Tuning a nanobody against the GIY-YIG domain of UvrC

A cysteine, a residue more often tucked inside proteins, sits on a strand in this binding site, among hydrophobic side chains, acids and arginines. The target is the GIY-YIG domain of UvrABC system protein C, a DNA repair nuclease, from Synechococcus sp. The structures and effects on binding described here are presumably sensible guesses from a prediction model, and none has been measured.

Target sequence: AEPGCYLMRDGDDRILYVGKSKTLRSRVRSYFRSRHDLSPRIRLMTRQVCEIEFIVTDSEAEALALESNLIKNHQPHFNV

Starting nanobody: DVQLVESGGGLVQAGGSLRLSCAASGFTISNSNMYWGRQAPGKGREWVSGISWILDYIAYASSVKGRFTISRDNAKNTLYLQMNNLKPEDTALYYCARKKGPYSPSRGQFYWGQGTQVTVSS

In silico complex, binder last:
Amino acid sequence: AEPGCYLMRDGDDRILYVGKSKTLRSRVRSYFRSRHDLSPRIRLMTRQVCEIEFIVTDSEAEALALESNLIKNHQPHFNV
Amino acid sequence: DVQLVESGGGLVQAGGSLRLSCAASGFTISNSNMYWGRQAPGKGREWVSGISWILDYIAYASSVKGRFTISRDNAKNTLYLQMNNLKPEDTALYYCARKKGPYSPSRGQFYWGQGTQVTVSS
Repeated sequence: AEPGCYLMRDGDDRILYVGKSKTLRSRVRSYFRSRHDLSPRIRLMTRQVCEIEFIVTDSEAEALALESNLIKNHQPHFNV
Repeated sequence: DVQLVESGGGLVQAGGSLRLSCAASGFTISNSNMYWGRQAPGKGREWVSGISWILDYIAYASSVKGRFTISRDNAKNTLYLQMNNLKPEDTALYYCARKKGPYSPSRGQFYWGQGTQVTVSS
């Protein structure tokens, strides 16, 4: 796993959520473990996910900057 | 020189099954997000199923869930769609697709093949 951002999209290719992690594979896996561990908002989101993308960065600092830009530019429904 | 070549379509009676194949060249499907789509005559393209290389995450359109199964064979660099319990409304040109880049900020552009026709008679 490498640092970077992940994007979750629905079936119309709309971006639902953008996140960052220093361990992308592990972080994304956590969204799809037992539903009993997930908040209602996260469960609502994961039901809509049709695609997951990575953008790997060279550092955590780059991942943070990229995440901020993606959230500003796309205002995904499930980001605060 | 990305190429996607679909095969396995044909004429089948309602309730029947078909298995579609998509042979990929110019890239490695195990590191790509791959999709099946379809287009009925006079209609826009409809997303059918996808497999994201991250965790091999698989999703289906509600209209095919439970009847269609997406899979891949990384050694053959080939994507599959097993279609069971086919209905006349499944009649369409089926194509596989790959996004042109690792990130698409909006509705992305895809590489796709010419497609394979599936016709389901009642």

Residues are numbered sequentially along each chain, without an antibody scheme. The nanobody's CDR2 loop lies against the target strand around Ile52 and the helix carrying Val28, while CDR3 reaches toward the target's Asp13 and His74. Each mutant is built on and compared with the best design so far, called the template.

1. What does L55Q+P102V do to the starting design? It is strongly disfavored by the calculation. In CDR2, Leu55 rests against the target's Arg25, Val28 and Arg29, whereas Pro102 in CDR3 has no lasting contact. The mutant cannot be placed reliably. A polar amide may suit that patch poorly, though losing proline could also disturb CDR3.

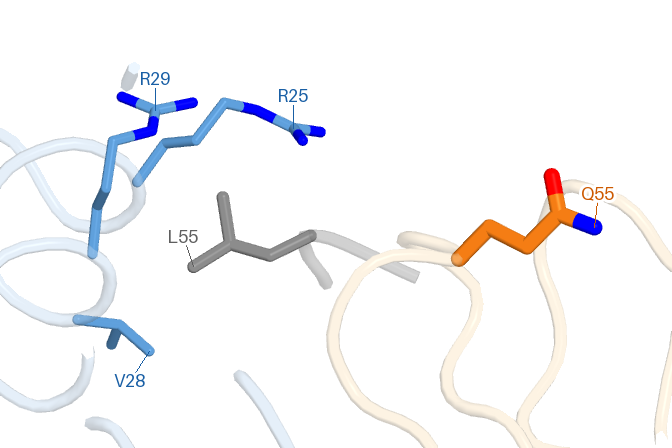
L55Q is laid onto the template's pose, with the old side chain gray, the new one orange and target Arg25, Val28 and Arg29 blue. Only one of the repeated predictions is pictured each time, with dashes for its possible hydrogen bonds; the text goes by what most predictions agree on, which may be fewer bonds.

2. How does L55I fare? Predicted affinity increases, and this becomes the template. Isoleucine touches the same helix residues as leucine, and the binder's neighboring Ile54 now leans on target Arg25. Branching closer to the backbone may fit better against the valine and the arginines' hydrocarbon stems.

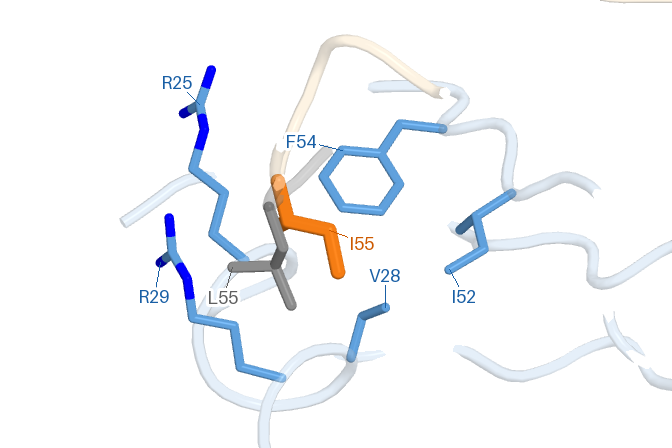
L55I is shown with target Arg25, Val28, Arg29, Ile52 and Phe54.

3. What about A59Q, further along CDR2? It scores far below the template. Ala59 sits against target Cys50, and glutamine keeps that contact while adding a hydrogen bond to the backbone of target Val49. The contacts do not explain the drop, although crowding is possible.

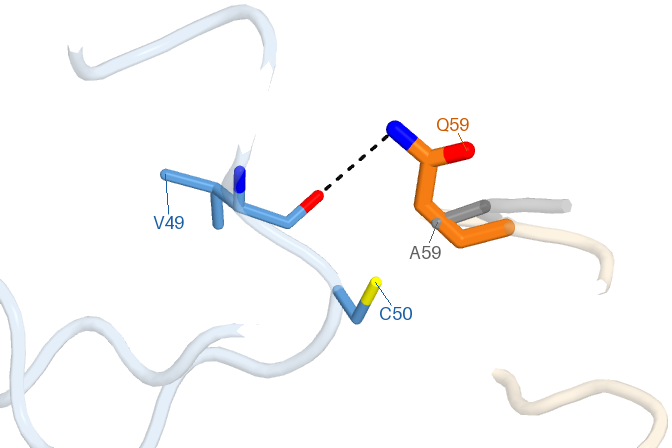
A59Q appears beside target Val49 and Cys50.

4. What follows from I55V+Y103F? Predicted affinity decreases sharply. In the template, the binder's Ile55 covers the helix patch, and Tyr103 in CDR3 meets the target's Leu7, Ile55 and Leu70. No dependable pose emerges for the mutant. One change removes a carbon and the other a hydroxyl, and this pair cannot separate their effects.

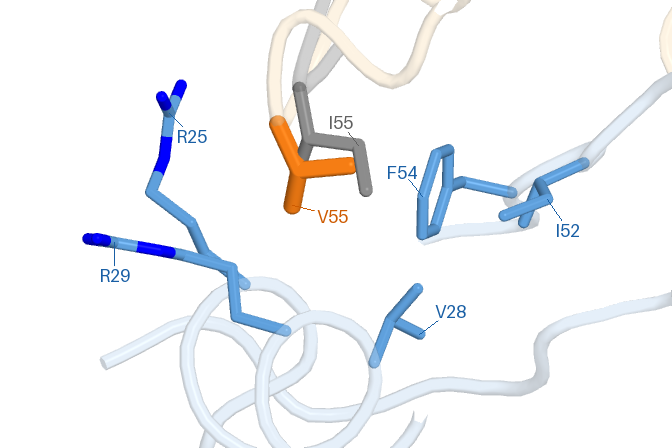
I55V is drawn with target Arg25, Val28 and Arg29.

5. Where does Y103A+F110Y, both in CDR3, land? It is predicted to be harmless but no improvement, so the template stays. Ala103 still touches target Ile55 but loses Leu7 and Leu70, while Tyr110 hydrogen bonds to target Asp13, which Phe110 only grazes. Either gain and loss cancel or the ring at 103 matters little, which would cast suspicion on valine in the previous mutant.

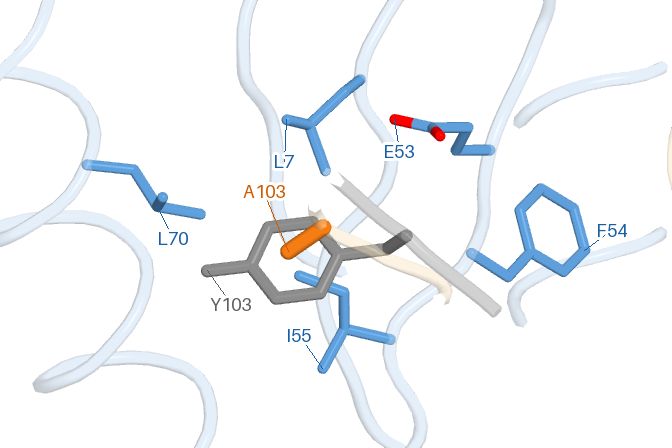
Y103A is shown near target Leu7, Ile55 and Leu70.

6. What happens when G101E+F110R adds charges to CDR3? The pair is expected to enhance affinity, and both changes are carried forward. Arg110 turns a glancing contact with target Asp13 into a salt bridge, although the binder's Ile54 stops leaning on target Arg25. Position 101 has no stable contact before or after. The salt bridge is the likelier cause, but it is not tested alone.

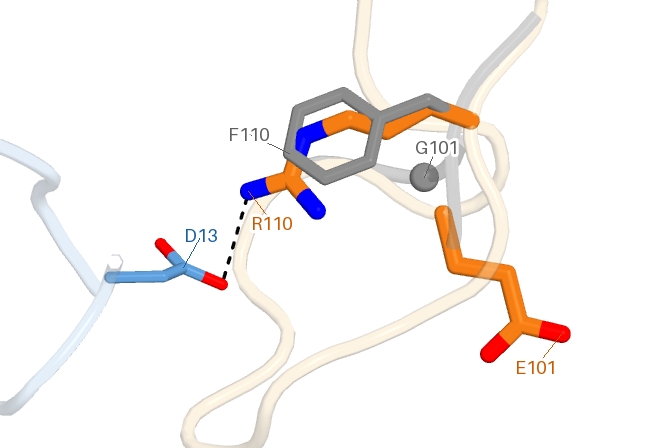
F110R and G101E are shown with target Asp13.

7. How does CDR2 respond to I54E+Y57V? The calculation heavily disfavors it. Ile54 normally touches target Phe54 and hydrogen bonds through its backbone to Arg25. Tyr57 nestles among target Phe32, Val49, Cys50 and Ile52, with a hydrogen bond to the Val49 backbone. The mutant has no convincing pose, perhaps because valine cannot span that surface, though the new charge may contribute.

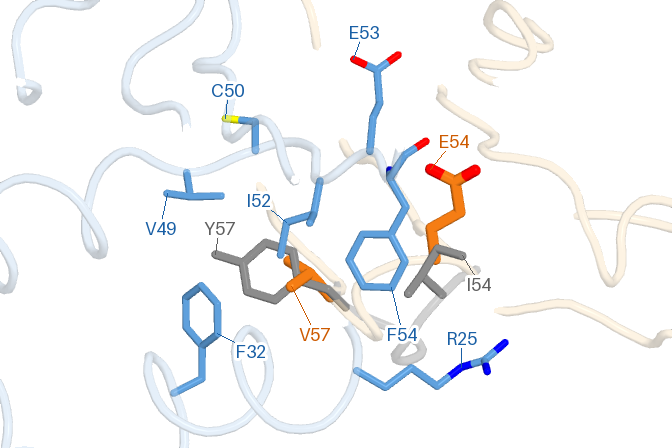
Y57V and I54E are laid onto the template's pose near target Arg25, Phe32, Val49, Ile52 and Phe54.

8. What does I54F do on its own? Predicted affinity is about unchanged, and the template stands. Phenylalanine keeps the backbone hydrogen bond and the contact with target Phe54, and also reaches target Leu24 and Arg25. There seems to be room for a ring, but little reward for the extra packing.

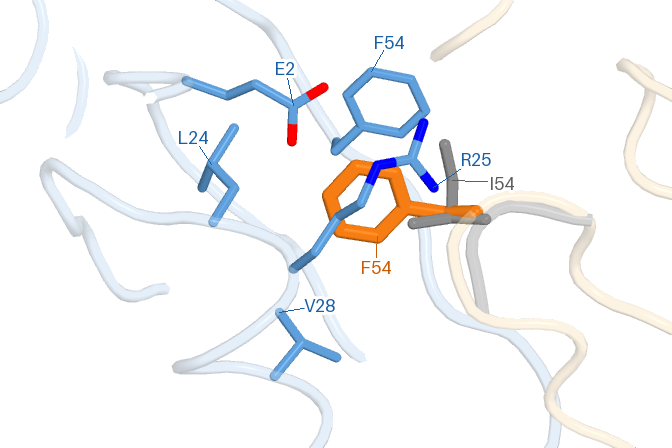
I54F appears with target Leu24, Arg25, Val28 and Phe54.

9. And I54F+S106W? This also scores level with the template and is not kept. The binder's Phe54 repeats its contacts. In CDR3, Ser106 only brushes target Arg9, Asp13 and His74, and tryptophan merely brushes Arg9, so its bulk apparently goes unused.

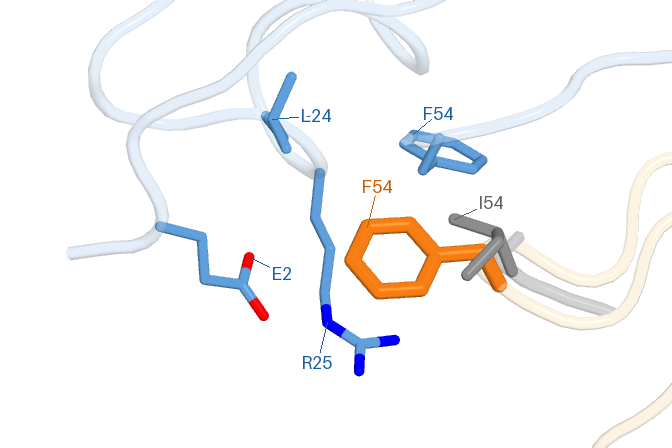
I54F from this pair is drawn with target Glu2, Leu24, Arg25 and Phe54.

10. What comes of P105H+S106I in CDR3? The calculation is indifferent, leaving the template in place. Pro105 lies against target Leu70 and His74, while histidine retains only His74. Ile106 makes no lasting contact, and the binder's Arg107 stops touching target Asp13. These peripheral contacts appear to be worth little.

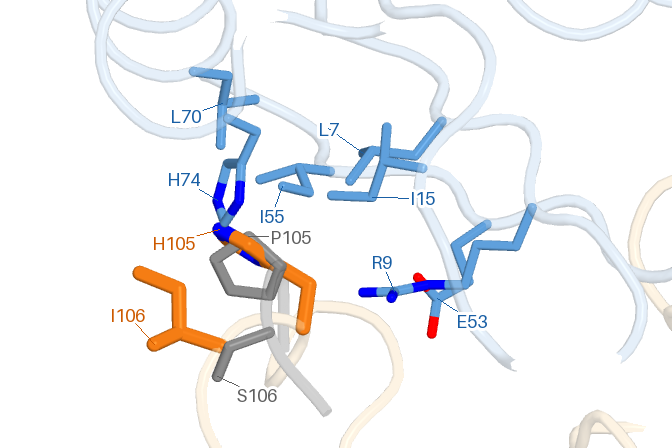
P105H and S106I are shown near target Arg9, Leu70 and His74.

11. How does the neighboring S104H compare? It is predicted to be neutral and is not adopted. The backbone hydrogen bond from Ser104 to target Arg9 disappears, and histidine finds no steady partner. Meanwhile the binder's Ile54 gains contact with target Ile52, which might offset a small loss.

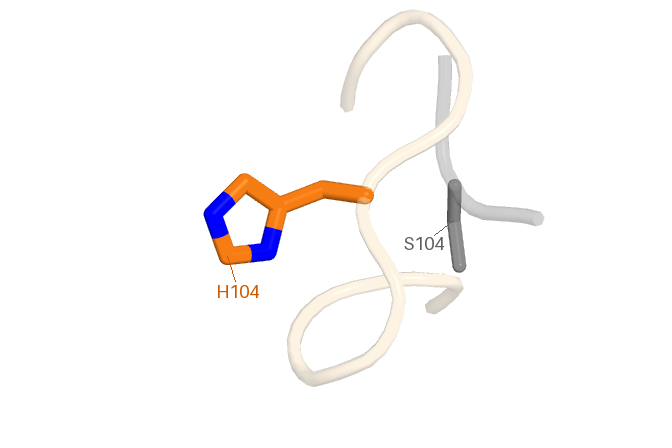
S104H is shown with no target residue close enough to draw.

12. What is the effect of Y57K? It is expected to reduce affinity greatly, and the model no longer settles on a pose. This single change isolates the binder's Tyr57. A flexible, charged lysine is presumably a poor substitute for a flat ring against target Phe32, Val49, Cys50 and Ile52.

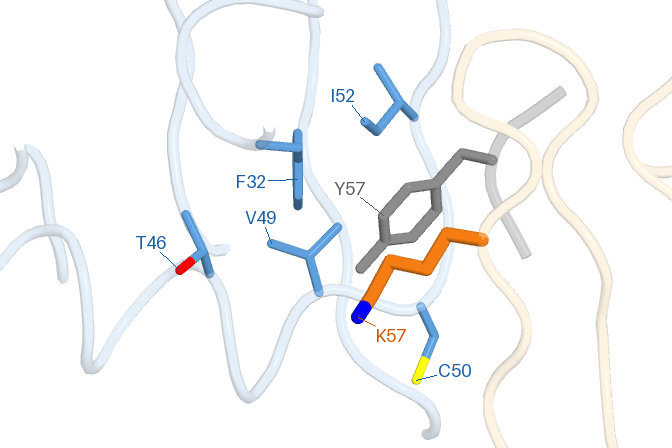
Y57K appears with target Phe32, Thr46, Val49, Cys50 and Ile52.

13. What does S52F+I54L do in CDR2? It is predicted to be very harmful, with no trustworthy placement. The binder's Ser52 sits against target Ile52 and hydrogen bonds to its backbone. Phenylalanine lacks the hydroxyl and needs far more room. Since position 54 tolerates a ring, S52F is the stronger suspect, though leucine is not cleared.

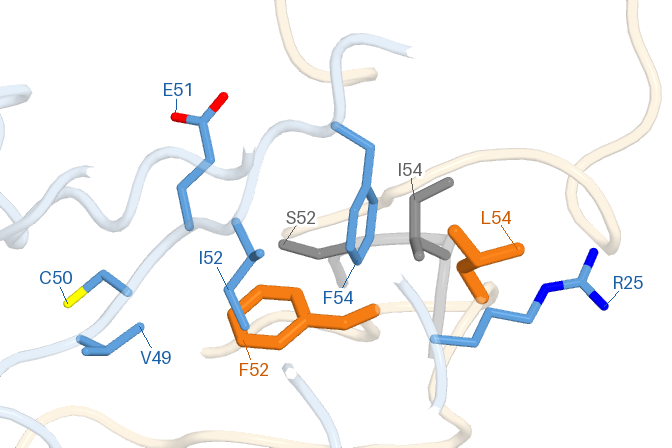
S52F and I54L are drawn with target Arg25, Glu51, Ile52 and Phe54.

14. What if Y57W supplies a different ring? The mutant scores far below the template. Tryptophan still meets target Phe32 and Ile52, but gives up Val49, Cys50 and the hydrogen bond to the Val49 backbone. Aromatic character alone seems insufficient without a matching shape.

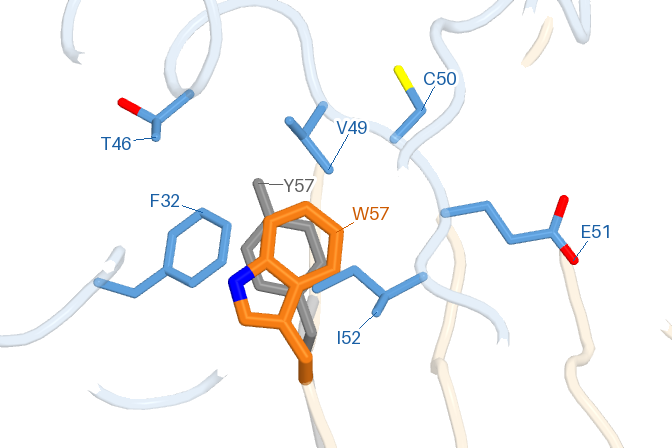
Y57W is shown among target Phe32, Val49, Cys50 and Ile52.

15. How does I55L+Y57F perform? Predicted affinity decreases, though less steeply than with tryptophan. Phe57 keeps tyrosine's packing but not its hydrogen bond, and Leu55 still covers the helix. The binder also loses Ser52's packing against target Ile52 and Ile54's backbone bond to target Arg25. Leucine already trails isoleucine in mutant 2, so the cost of the missing hydroxyl is uncertain.

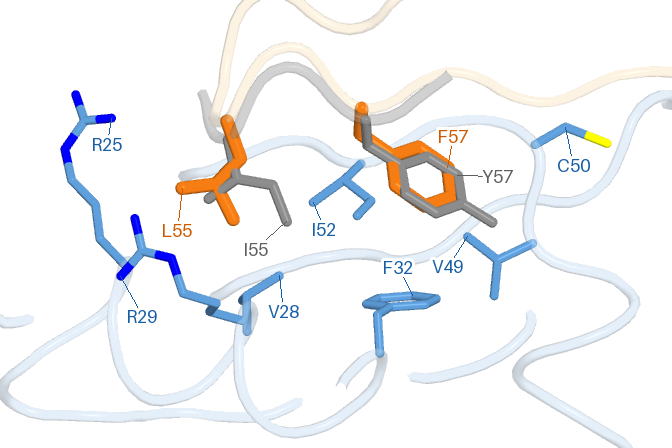
Y57F and I55L appear with target Arg25, Val28, Phe32, Val49 and Ile52.

16. What about G108S in CDR3? It scores about the same, and the template keeps glycine. Gly108 only skims target Asp13 and serine has no persistent contact, so there is probably little here to gain or lose.

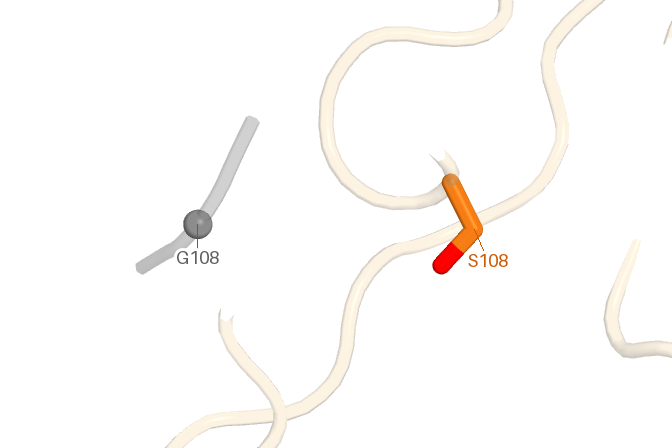
G108S is shown with the old binder laid onto the new pose and no target residue close enough to draw.

17. Where does Y57K+R110N rank? It is strongly disfavored by the calculation and yields no credible pose. The binder gives up both its Tyr57 ring and the arginine that pairs with target Asp13. Y57K alone is similarly damaging, so this says little about Asn110.

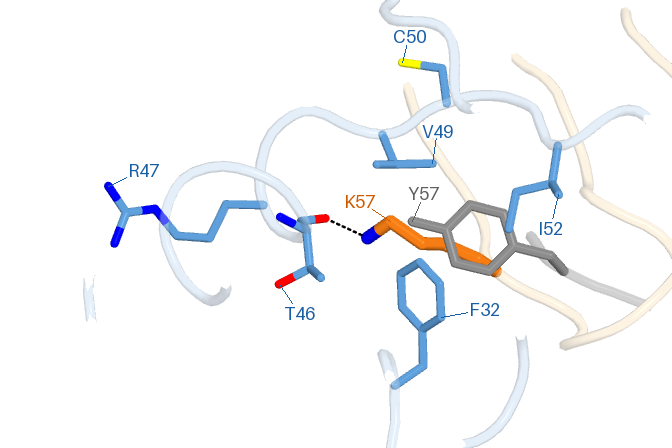
Y57K from this pair is drawn with target Phe32, Val49, Cys50 and Ile52.

18. What results from I54Q+P105S? The pair is predicted to be helpful and becomes the template. Gln54 preserves isoleucine's contacts with target Arg25 and Phe54 and adds a hydrogen bond to the Phe54 backbone. Ser105 trades proline's packing for faint contacts with target Arg9, Asp13 and His74, and the binder's Arg107 stops resting on Asp13. An amide pairing with strand backbone plausibly explains the gain, but neither change is isolated.

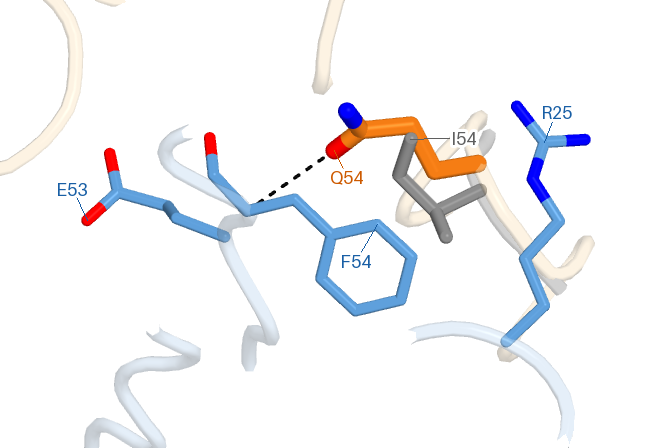
I54Q appears beside target Arg25, Glu53 and Phe54.

19. What does I55S do? Predicted affinity falls steeply, and the change is dropped. The binder's Ile55 lies against target Arg25, Val28, Arg29 and Phe54, whereas the serine mutant cannot be docked with confidence. A small polar side chain probably leaves that hydrophobic patch unfilled.

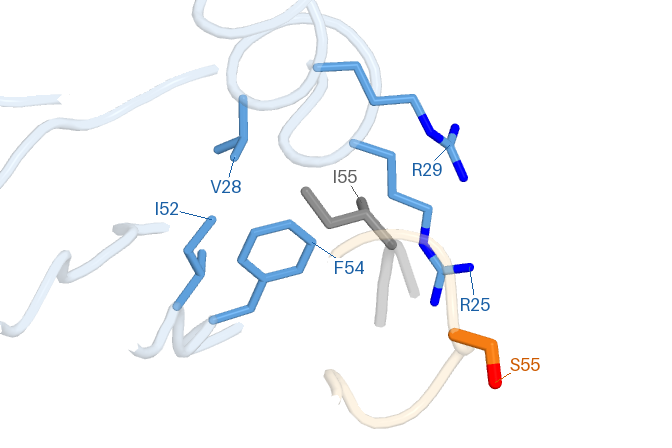
I55S is laid onto the template's pose near target Arg25, Val28, Arg29 and Phe54.

The best design is mutant 18, which carries I54Q+L55I+G101E+P105S+F110R. Its predicted affinity is far above that of the start, and its interface is modelled with confidence.

Final nanobody: DVQLVESGGGLVQAGGSLRLSCAASGFTISNSNMYWGRQAPGKGREWVSGISWQIDYIAYASSVKGRFTISRDNAKNTLYLQMNNLKPEDTALYYCARKKEPYSSSRGQRYWGQGTQVTVSS

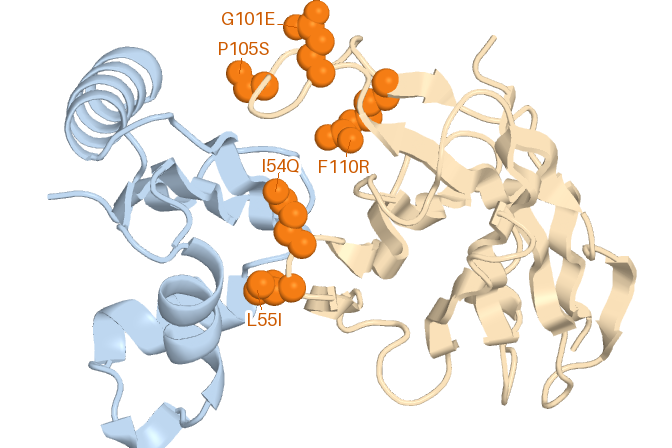
The whole final complex shows the target in pale blue and the binder in pale orange, with side chains that differ from the start as orange spheres.

The predictions favor, above all, a closely fitted CDR2. The binder does best with tyrosine at 57, packing near target Phe32 and bonding to the Val49 backbone, and with isoleucine at 55 against the helix. Small residues are preferred along the strand, namely alanine at 59 and probably serine at 52. Position 54 is more permissive, and glutamine there offers a hydrogen bond to the target's backbone.

In CDR3, the favored design meets acids with positive charges. Arg110 pairs with target Asp13, and Lys99 with target Asp13, Glu51 and Glu53. Lys99 is never varied, nor are the binder's Asn33, which bonds to target Glu51, and Trp47, which covers target Cys50, so their importance rests on modelled contacts alone. Binder positions 103 to 106 and 108 accept several changes with little predicted effect. What the predictions advise against is replacing Tyr57, putting a small or polar residue at 55, and adding bulk at 59 or, probably, 52.